# Minibinder mutations against a LOG family protein

The target was a LOG family protein from a Poribacteria bacterium.

Target sequence: MRVVTVFGSSSVREGTPEWMEAYELGKEIAKAGLVLCNGGFGGTMEAACRGAKEMGGKTIGIITSFVDADKPNPYLDEVIYVPTYLERIERLIERGDAYVVLKGSVGTFSEFFLLWCLIYIGRVERKPVVLMGRGWRRVIGVIREEMLVTDTQFDLLSFAETPKEAVRLILSRL

Starting minibinder: SSSSFFGNPEMQKILMEAIAMMLSMLKKALKKMKKEDEDGDGDEDEIEDLEKLIEDLEKFFKLMKQGDEKELIKFLMKS

The two are predicted to dock like this:
Amino acid sequence: MRVVTVFGSSSVREGTPEWMEAYELGKEIAKAGLVLCNGGFGGTMEAACRGAKEMGGKTIGIITSFVDADKPNPYLDEVIYVPTYLERIERLIERGDAYVVLKGSVGTFSEFFLLWCLIYIGRVERKPVVLMGRGWRRVIGVIREEMLVTDTQFDLLSFAETPKEAVRLILSRL
Amino acid sequence: SSSSFFGNPEMQKILMEAIAMMLSMLKKALKKMKKEDEDGDGDEDEIEDLEKLIEDLEKFFKLMKQGDEKELIKFLMKS
């Protein structure tokens, strides 16, 4: 089965629009017969895992061994432990056949930018990358305007406004 | 691959330089978005989100330079 790695914030509270988006994305991934992979903690990670499990999907969490503040969320079928945060990002990227990037915080943006750079320089195989939401369109648009960057680098990215659109884009490119 | 790209000191240096460049670009993007908002074209919520992202990326970059995995993870769990 193909794996979709989802990046999103750990601090988003249940019931917010961001939480609901992650939850619906998890459902759409599972409904498409895809495996969900993420960082395995709370916020949007837990929301997406819950949505996937409600649709009978498989979930994988990649978690550092040093996390002593919180436990893995209760919606994971498989937990993979790694010794460092940087190794966690590497495994999240390696495990994905495609990627969805939610509106998020510093961790989310760092994971996305690392993924984007690694694909561009050829260290990671070209795979579908979907950025969700108007905020991502605007930020990437300004970067494109302000930088001498090739169209090839921007062609690596796709944009979606809904979970259904994100999964449709992924399926069309797998 | 035979080793993690984060276990390679040269790759770590390149990554830190890329993050520094990313911060510079995001600050330019923020300045432009603030100008558009003053002209009535912007989205105040997007600007506030980007401001918080930049602030948190600066803290993240600092923690990565220090190499303190425990503090880095603690910070990310709360952000």
């Amino acid at each position: 089965m193909r794996v979709v790695t989802v990046f999103g914030s750990s601090s988003v509270r249940e019931g917010t629009p961001e939480w609901m988006e992650a939850y619906e994305l998890g459902k759409e991934i599972a409904k498409a017969g895809l495996v969900l992979c993420n960082g395995g903690f709370g916020g949007t990670m837990e929301a997406a895992c819950r949505g996937a499990k409600e649709m009978g999907g498989k979930t994988i969490g990649i978690i550092t061994s040093f996390v002593d503040a919180d436990k893995p969320n209760p919606y994971l079928d498989e937990v993979i432990y790694v010794p460092t945060y940087l190794e966690r990002i590497e495994r999240l990227i390696e495990r994905g056949d495609a990627y969805v990037v939610l509106k998020g915080s510093v961790g989310t943006f760092s994971e996305f930018f690392l993924l984007w750079c690694l694909i561009y320089i050829g260290r990671v195989e070209r795979k579908p990358v979907v950025l969700m939401g108007r905020g991502w369109r605007r930020v990437i648009g300004v970067i494109r305007e302000e930088m001498l960057v090739t169209d090839t680098q921007f062609d690596l990215l796709s944009f979606a406004e809904t979970p259904k659109e994100a999964v449709r884009l992924i399926l069309s490119r797998l | 691959s035979s080793s993690s790209f984060f276990g390679n000191p040269e790759m770590q240096k390149i990554l830190m330089e890329a993050i520094a460049m990313m911060l510079s670009m995001l600050k330019k993007a923020l300045k432009k978005m603030k100008k558009e908002d003053e002209d009535g074209d912007g989205d105040e919520d997007e600007i506030e989100d980007l401001e918080k992202l930049i602030e948190d990326l600066e803290k993240f970059f600092k923690l990565m330079k220090q190499g303190d995995e425990k503090e880095l993870i603690k910070f990310l769990m709360k952000s």

Every structure and outcome here was computed, and no binding was measured in an experiment.

## Mutant 1: K32F + E69R

In the binder's first helix, K32 formed a salt bridge with target E145. In its third, E69 lay against target T84 and hydrogen-bonded to the backbone of target Y85.

The mutant came out behind the starting design in the prediction and could not be placed reliably on the target. Phenylalanine cannot form a salt bridge, and arginine cannot accept a hydrogen bond as glutamate does, so either mutation may have removed an anchor. The starting design remained the current lead.

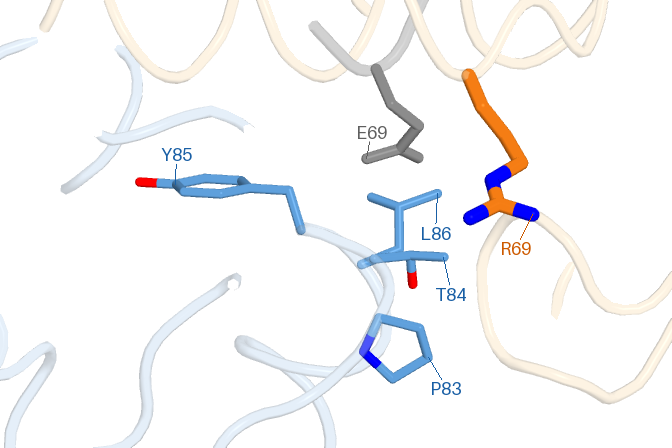
Binder mutation E69R near target P83, T84, Y85 and L86, with the old side chain gray, the new one orange and target residues blue. The close-ups each come from a single predicted structure, whose polar contacts are dashed; only those that persist from model to model count as bonds in the text.

## Mutant 2: L72A + F75T

Both positions lay in the binder's third helix, where L72 touched target Y85 and F75 touched target V106.

The prediction was essentially unchanged, and neither mutation was kept. The smaller side chains made no lasting contact, and the binder shifted. Its F5 left target E90 and L118 for F66 and the Y85 backbone, while its F6 reached target Y85. This rearrangement may have offset the lost packing.

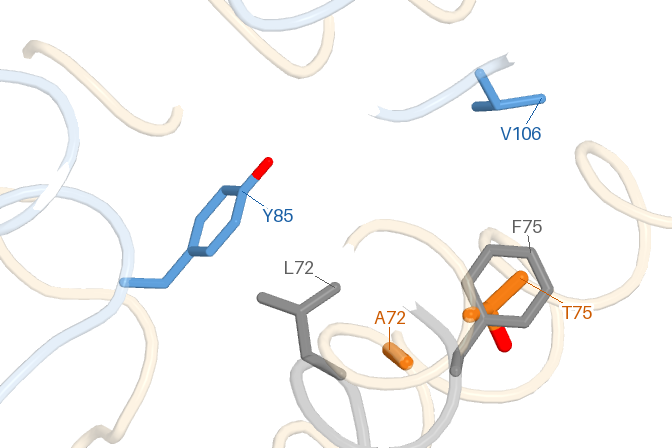
Binder mutations L72A + F75T with target Y85 and V106.

## Mutant 3: F5I + M22L + M25A + S79V

F5, in the binder's opening loop, touched target E90 and L118 and made a backbone hydrogen bond to E90. In the first helix, M22 rested on target F109 and F113, and M25 on target I143 and M147. The backbone of the binder's terminal S79 hydrogen-bonded to target S11.

This combination came out ahead in the prediction and became the current lead. Binder L22 held both phenylalanines and added target I143, while A25 retained only target M147. Binder V79 kept the backbone bond and also touched target S105, but I5 had no persistent partner. Elsewhere, binder E10 paired with target R123, and binder M11 and I14 met target L114. A closer fit of the first helix may explain the gain, though no mutation was tested alone.

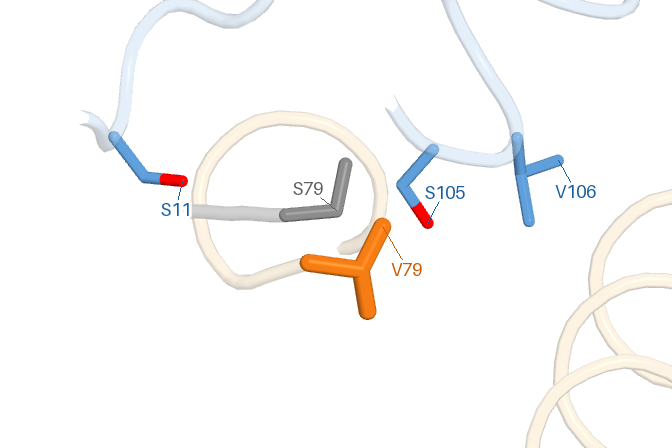
Binder mutation S79V with target S11, S105 and V106.

## Mutant 4: K28R + L53F

K28, in the binder's first helix, lay against target E146. L53, in its second, touched target F109.

The mutant finished about level with the current lead in the prediction and was not carried forward. Binder R28 formed a salt bridge and a backbone hydrogen bond with target E146, and binder F53 spread across target S105, V106 and F109. The added contacts did not explain the flat result.

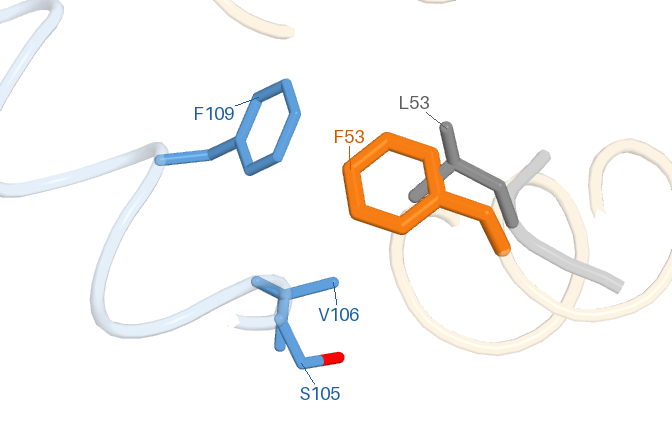
Binder mutation L53F with target S105, V106 and F109.

## Mutant 5: I5K + L15R + A29P + L57H

Binder I5 had no regular partner. In the first helix, L15 touched target S110 and L114, and A29 touched target V142. In the second, L57 met target V106 and F109.

These mutations were expected to hurt badly, and the current lead stayed. No dependable binding pose emerged. Arginine and histidine brought polar groups to largely hydrophobic sites, and proline tends to disrupt a helix, so there were several plausible causes.

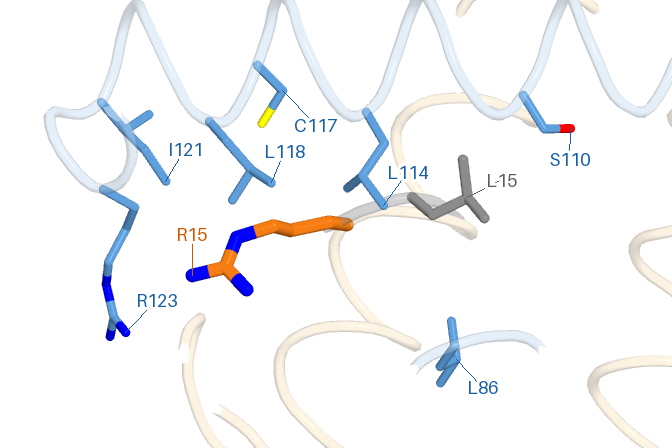
Binder mutation L15R among target L86, S110, L114, C117, L118, I121 and R123.

## Mutant 6: E69L + L76Y

In the binder's third helix, E69 touched target F66, T84 and Y85 and hydrogen-bonded to the Y85 backbone. L76 sat against target Y85 and V106.

The pair fell far behind in the prediction and was discarded. Its position on the target was uncertain. Leucine could not supply the glutamate's side-chain hydrogen bond, and tyrosine may have been too bulky for position 76.

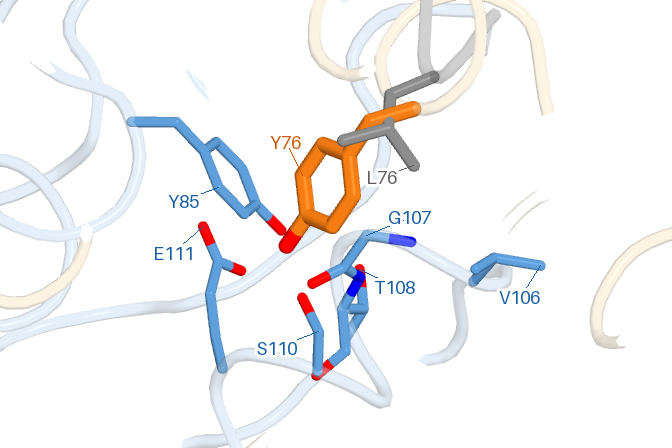
Binder mutation L76Y, laid onto the earlier design's pose, with target Y85, V106, G107, T108, S110 and E111.

## Mutant 7: E69K + I73M + L76A

Binder E69 and L76 held the contacts just described. Between them, binder I73 touched target F66 and V67.

The prediction put this mutant behind the current lead, which was retained. Again there was no trustworthy pose. Lysine reversed the charge at position 69, and alanine probably left a gap at 76. Losing E69 was a recurring suspect, although it had never been mutated alone.

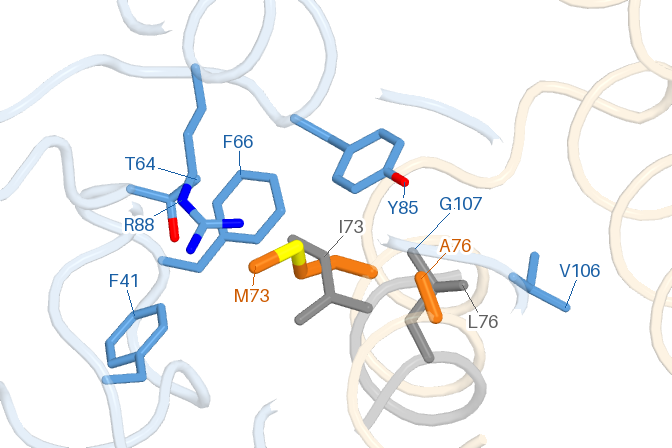
Binder mutations I73M + L76A with target F41, T64, F66, Y85, R88, V106 and G107.

## Mutant 8: P9E + L26F

Both sites belonged to the binder's first helix. P9 made no sustained contact, and L26 only grazed target V142.

The mutations were expected to help, and both entered the current lead. Binder F26 packed against target F109, V139 and V142, and binder I19 gained target S110. Binder E9 still had no steady partner. The larger ring probably filled hydrophobic space that leucine had left open, though a contribution from P9E could not be excluded.

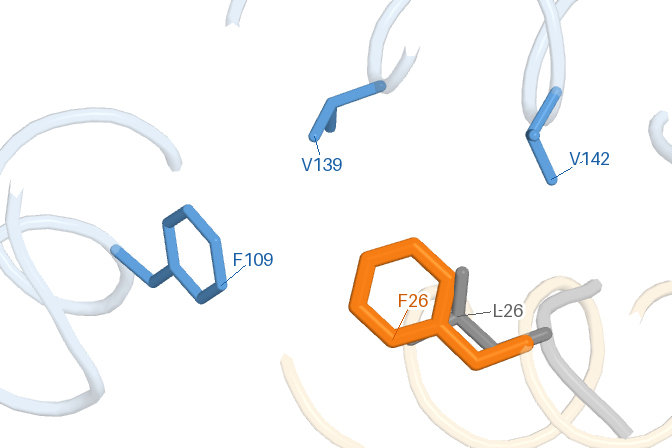
Binder mutation L26F with target F109, V139 and V142.

## Mutant 9: S4G + I14A + A25V + L57F

S4, in the binder's opening loop, brushed target E90 and E94. Along the helices, binder I14 touched target L114, A25 touched target M147, and L57 touched target V106.

This set came out behind in the prediction and was dropped. Binder G4 had no stable contact, A14 scarcely reached target L114, and V25 traded target M147 for glancing contact with V142 and I143. Binder F57 added target F109, but binder I19, F26 and A29 lost target S110, V139 and V142, respectively. The first helix seemed to have loosened, perhaps through too little bulk at 14 or too much at 25 or 57.

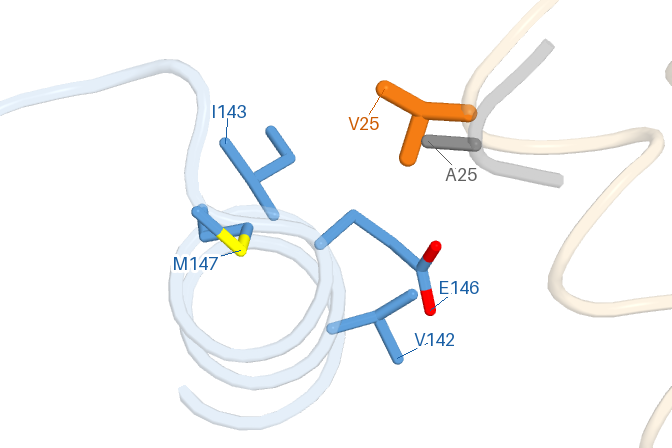
Binder mutation A25V with target V142, I143, E146 and M147.

## Mutant 10: S4G + K70E + L76I

Binder S4 lightly touched target E90 and E94. In the third helix, K70 lay against target F66, and L76 against target Y85 and V106.

No real change was predicted, so the current lead stood. Binder G4 and E70 kept their predecessors' contacts, I76 added target G107, and I19 lost target S110. Isoleucine probably suited position 76 because it preserved leucine's size and hydrophobicity.

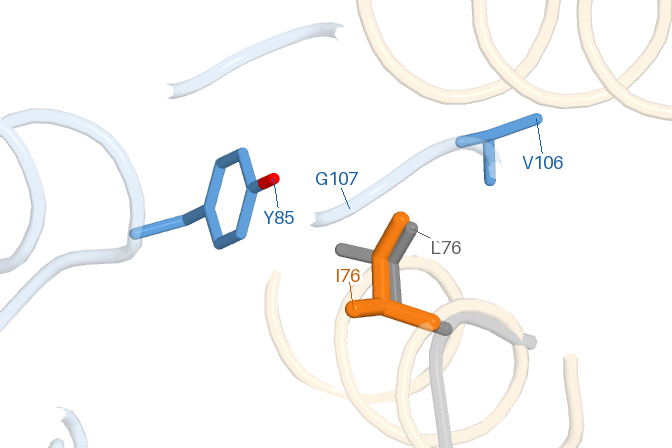
Binder mutation L76I with target Y85, V106 and G107.

## Mutant 11: F6L + A18V + L76I

F6, in the binder's opening loop, touched target L118 and R123. A18, in the first helix, only just reached target F113 and C117. Binder L76 still met target Y85 and V106.

The mutant moved ahead in the prediction and became the current lead. Binder L6 kept both partners, V18 packed against target F113, and I76 retained only target Y85. Binder I5 gained target E90 and V124, while the salt bridge from binder E10 and some packing by binder L15 and I19 disappeared. A better-seated loop or valine's extra bulk may have outweighed those losses.

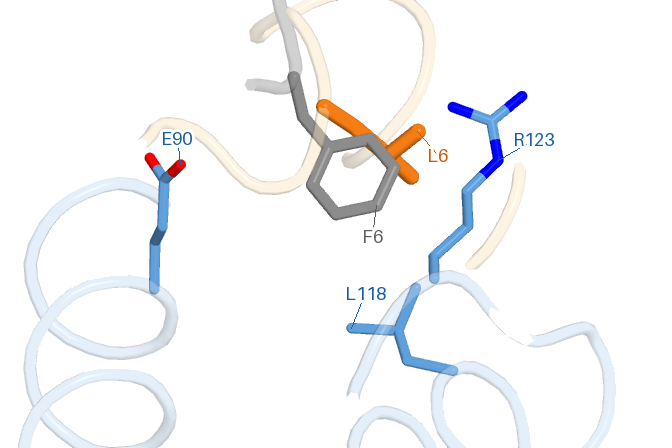
Binder mutation F6L with target E90, L118 and R123.

## Mutant 12: E46K + L72F

E46, in the binder's second helix, formed a salt bridge with target R138. L72, in the third, touched target Y85.

These changes were expected to hurt and were not kept. Binder K46 placed a positive charge near target R138, and repulsion was a likely cause. Binder F72 stayed on target Y85 and F75 gained target V106, but binder M77 lost its backbone hydrogen bond to target S10, so the third helix may have shared the blame.

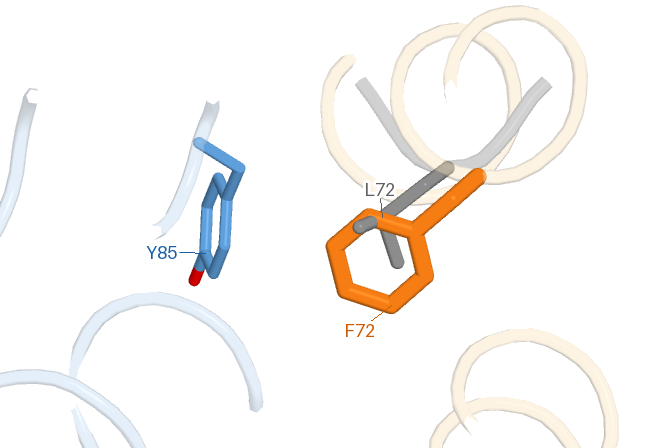
Binder mutation L72F with target Y85.

## Mutant 13: L53W + M64F

In the binder's second helix, L53 touched target F109, and M64 touched target Y85 and L86.

The prediction placed this pair ahead, making it the current lead. Binder W53 spanned target F109 and V139, while F64 kept only target L86. Binder V18, I19 and L22 gained target C117, S110 and F109, respectively, and binder I73 lost target F66. Tryptophan may have extended the hydrophobic packing in a way that phenylalanine had not in mutant 4, but its effect could not be separated from M64F.

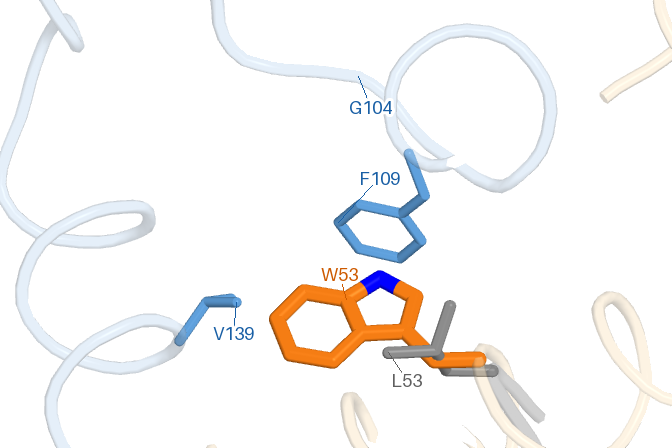
Binder mutation L53W with target G104, F109 and V139.

## Mutant 14: M11S + K28R + L57D + E69M

In the binder's first helix, M11 touched target L86, E90, L114 and L118, and K28 touched target E146. Binder L57 rested on target V106, while E69 met target T84 and hydrogen-bonded to the Y85 backbone.

This mutant came out far behind in the prediction, leaving the current lead in place. It had no reliable pose. Serine probably left a hydrophobic site unfilled, aspartate put a charge at another, and methionine gave up the glutamate's hydrogen bond. K28R, tolerated in mutant 4, was a less likely cause.

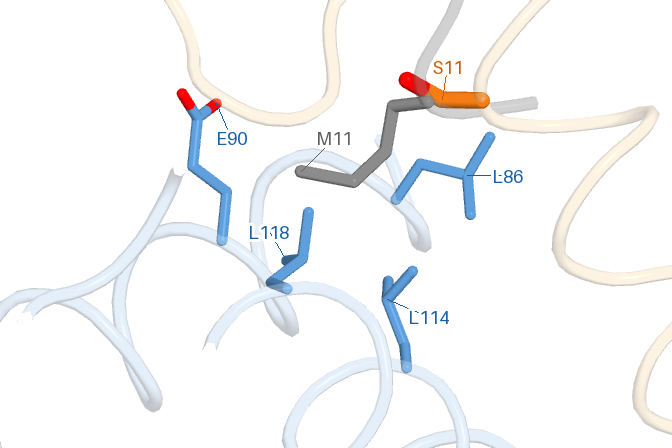
Binder mutation M11S with target L86, E90, L114 and L118.

## Mutant 15: S4G + E36K + F60E

Binder S4 hydrogen-bonded to target E90, and E36, in the first helix, had no regular partner. F60, in the second, packed against target Y85, V106 and S110.

The mutant was expected neither to help nor to hurt appreciably and was not adopted. Binder G4 only skimmed target E90 and E94, and K36 stayed unengaged. Binder E60 hydrogen-bonded to target Y85 and S110, whose hydroxyl groups may have let polar bonds substitute for packing. The contacts gained in mutant 13 by binder V18, I19 and L22 vanished, while binder M21 and I73 met target F113 and F66, respectively.

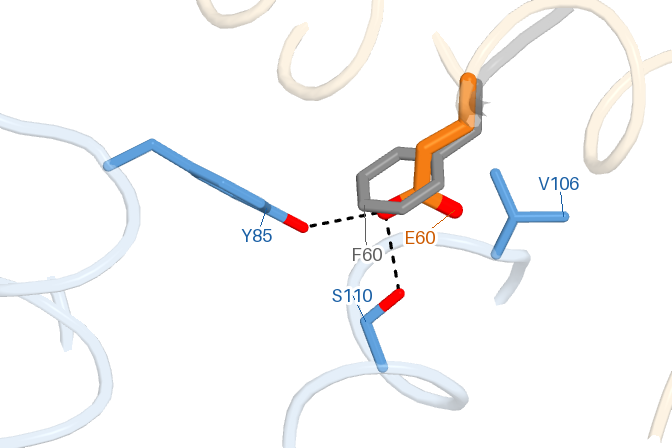
Binder mutation F60E with target Y85, V106 and S110.

## The resulting design and the target's preferences

Mutant 13 was the best design overall, carrying the mutations of mutants 3, 8 and 11 as well as its own. It came out far ahead of the start in the prediction, with a confidently modelled interface.

Final sequence: SSSSILGNEEMQKILMEVIAMLLSAFKKALKKMKKEDEDGDGDEDEIEDLEKWIEDLEKFFKLFKQGDEKELIKFIMKV

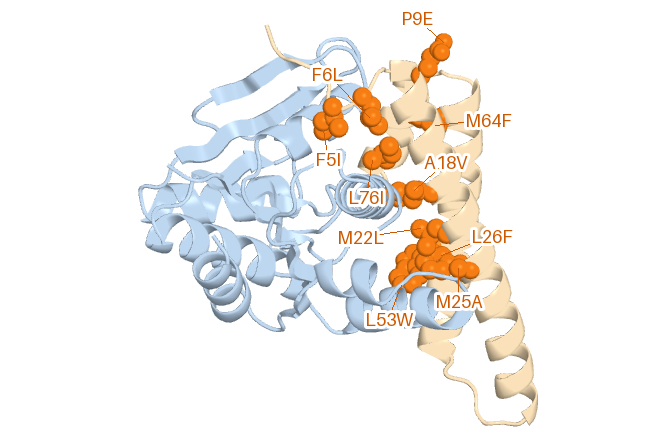
The whole final complex, with the target pale blue, the binder pale orange and side chains that differ from the start as orange spheres.

The predictions favored broad hydrophobic coverage of the target's helices. Binder I5, M11 and I14 covered the region around target L114 and L118, and binder V18 and L22 covered target F113. Large aromatics at binder positions 26 and 53 suited target F109 and V139, with small alanines at 25 and 29 facing target M147 and V142. Around target Y85, L86 and V106, the favored binder residues were L57, F64, I73 and leucine or isoleucine at 76. Position 60 accepted either phenylalanine or a hydrogen-bonding glutamate.

Around this core, the predictions favored keeping binder E46 opposite target R138, binder K32 near target E145 and E146, and binder E69 at the target Y85 backbone. They disfavored replacing E69, a positive charge at 46, polar residues at 15 or 57, proline at 29, shrinking 11 or 14, and large size changes at 76. Because mutations always came in groups, these preferences remained inferences.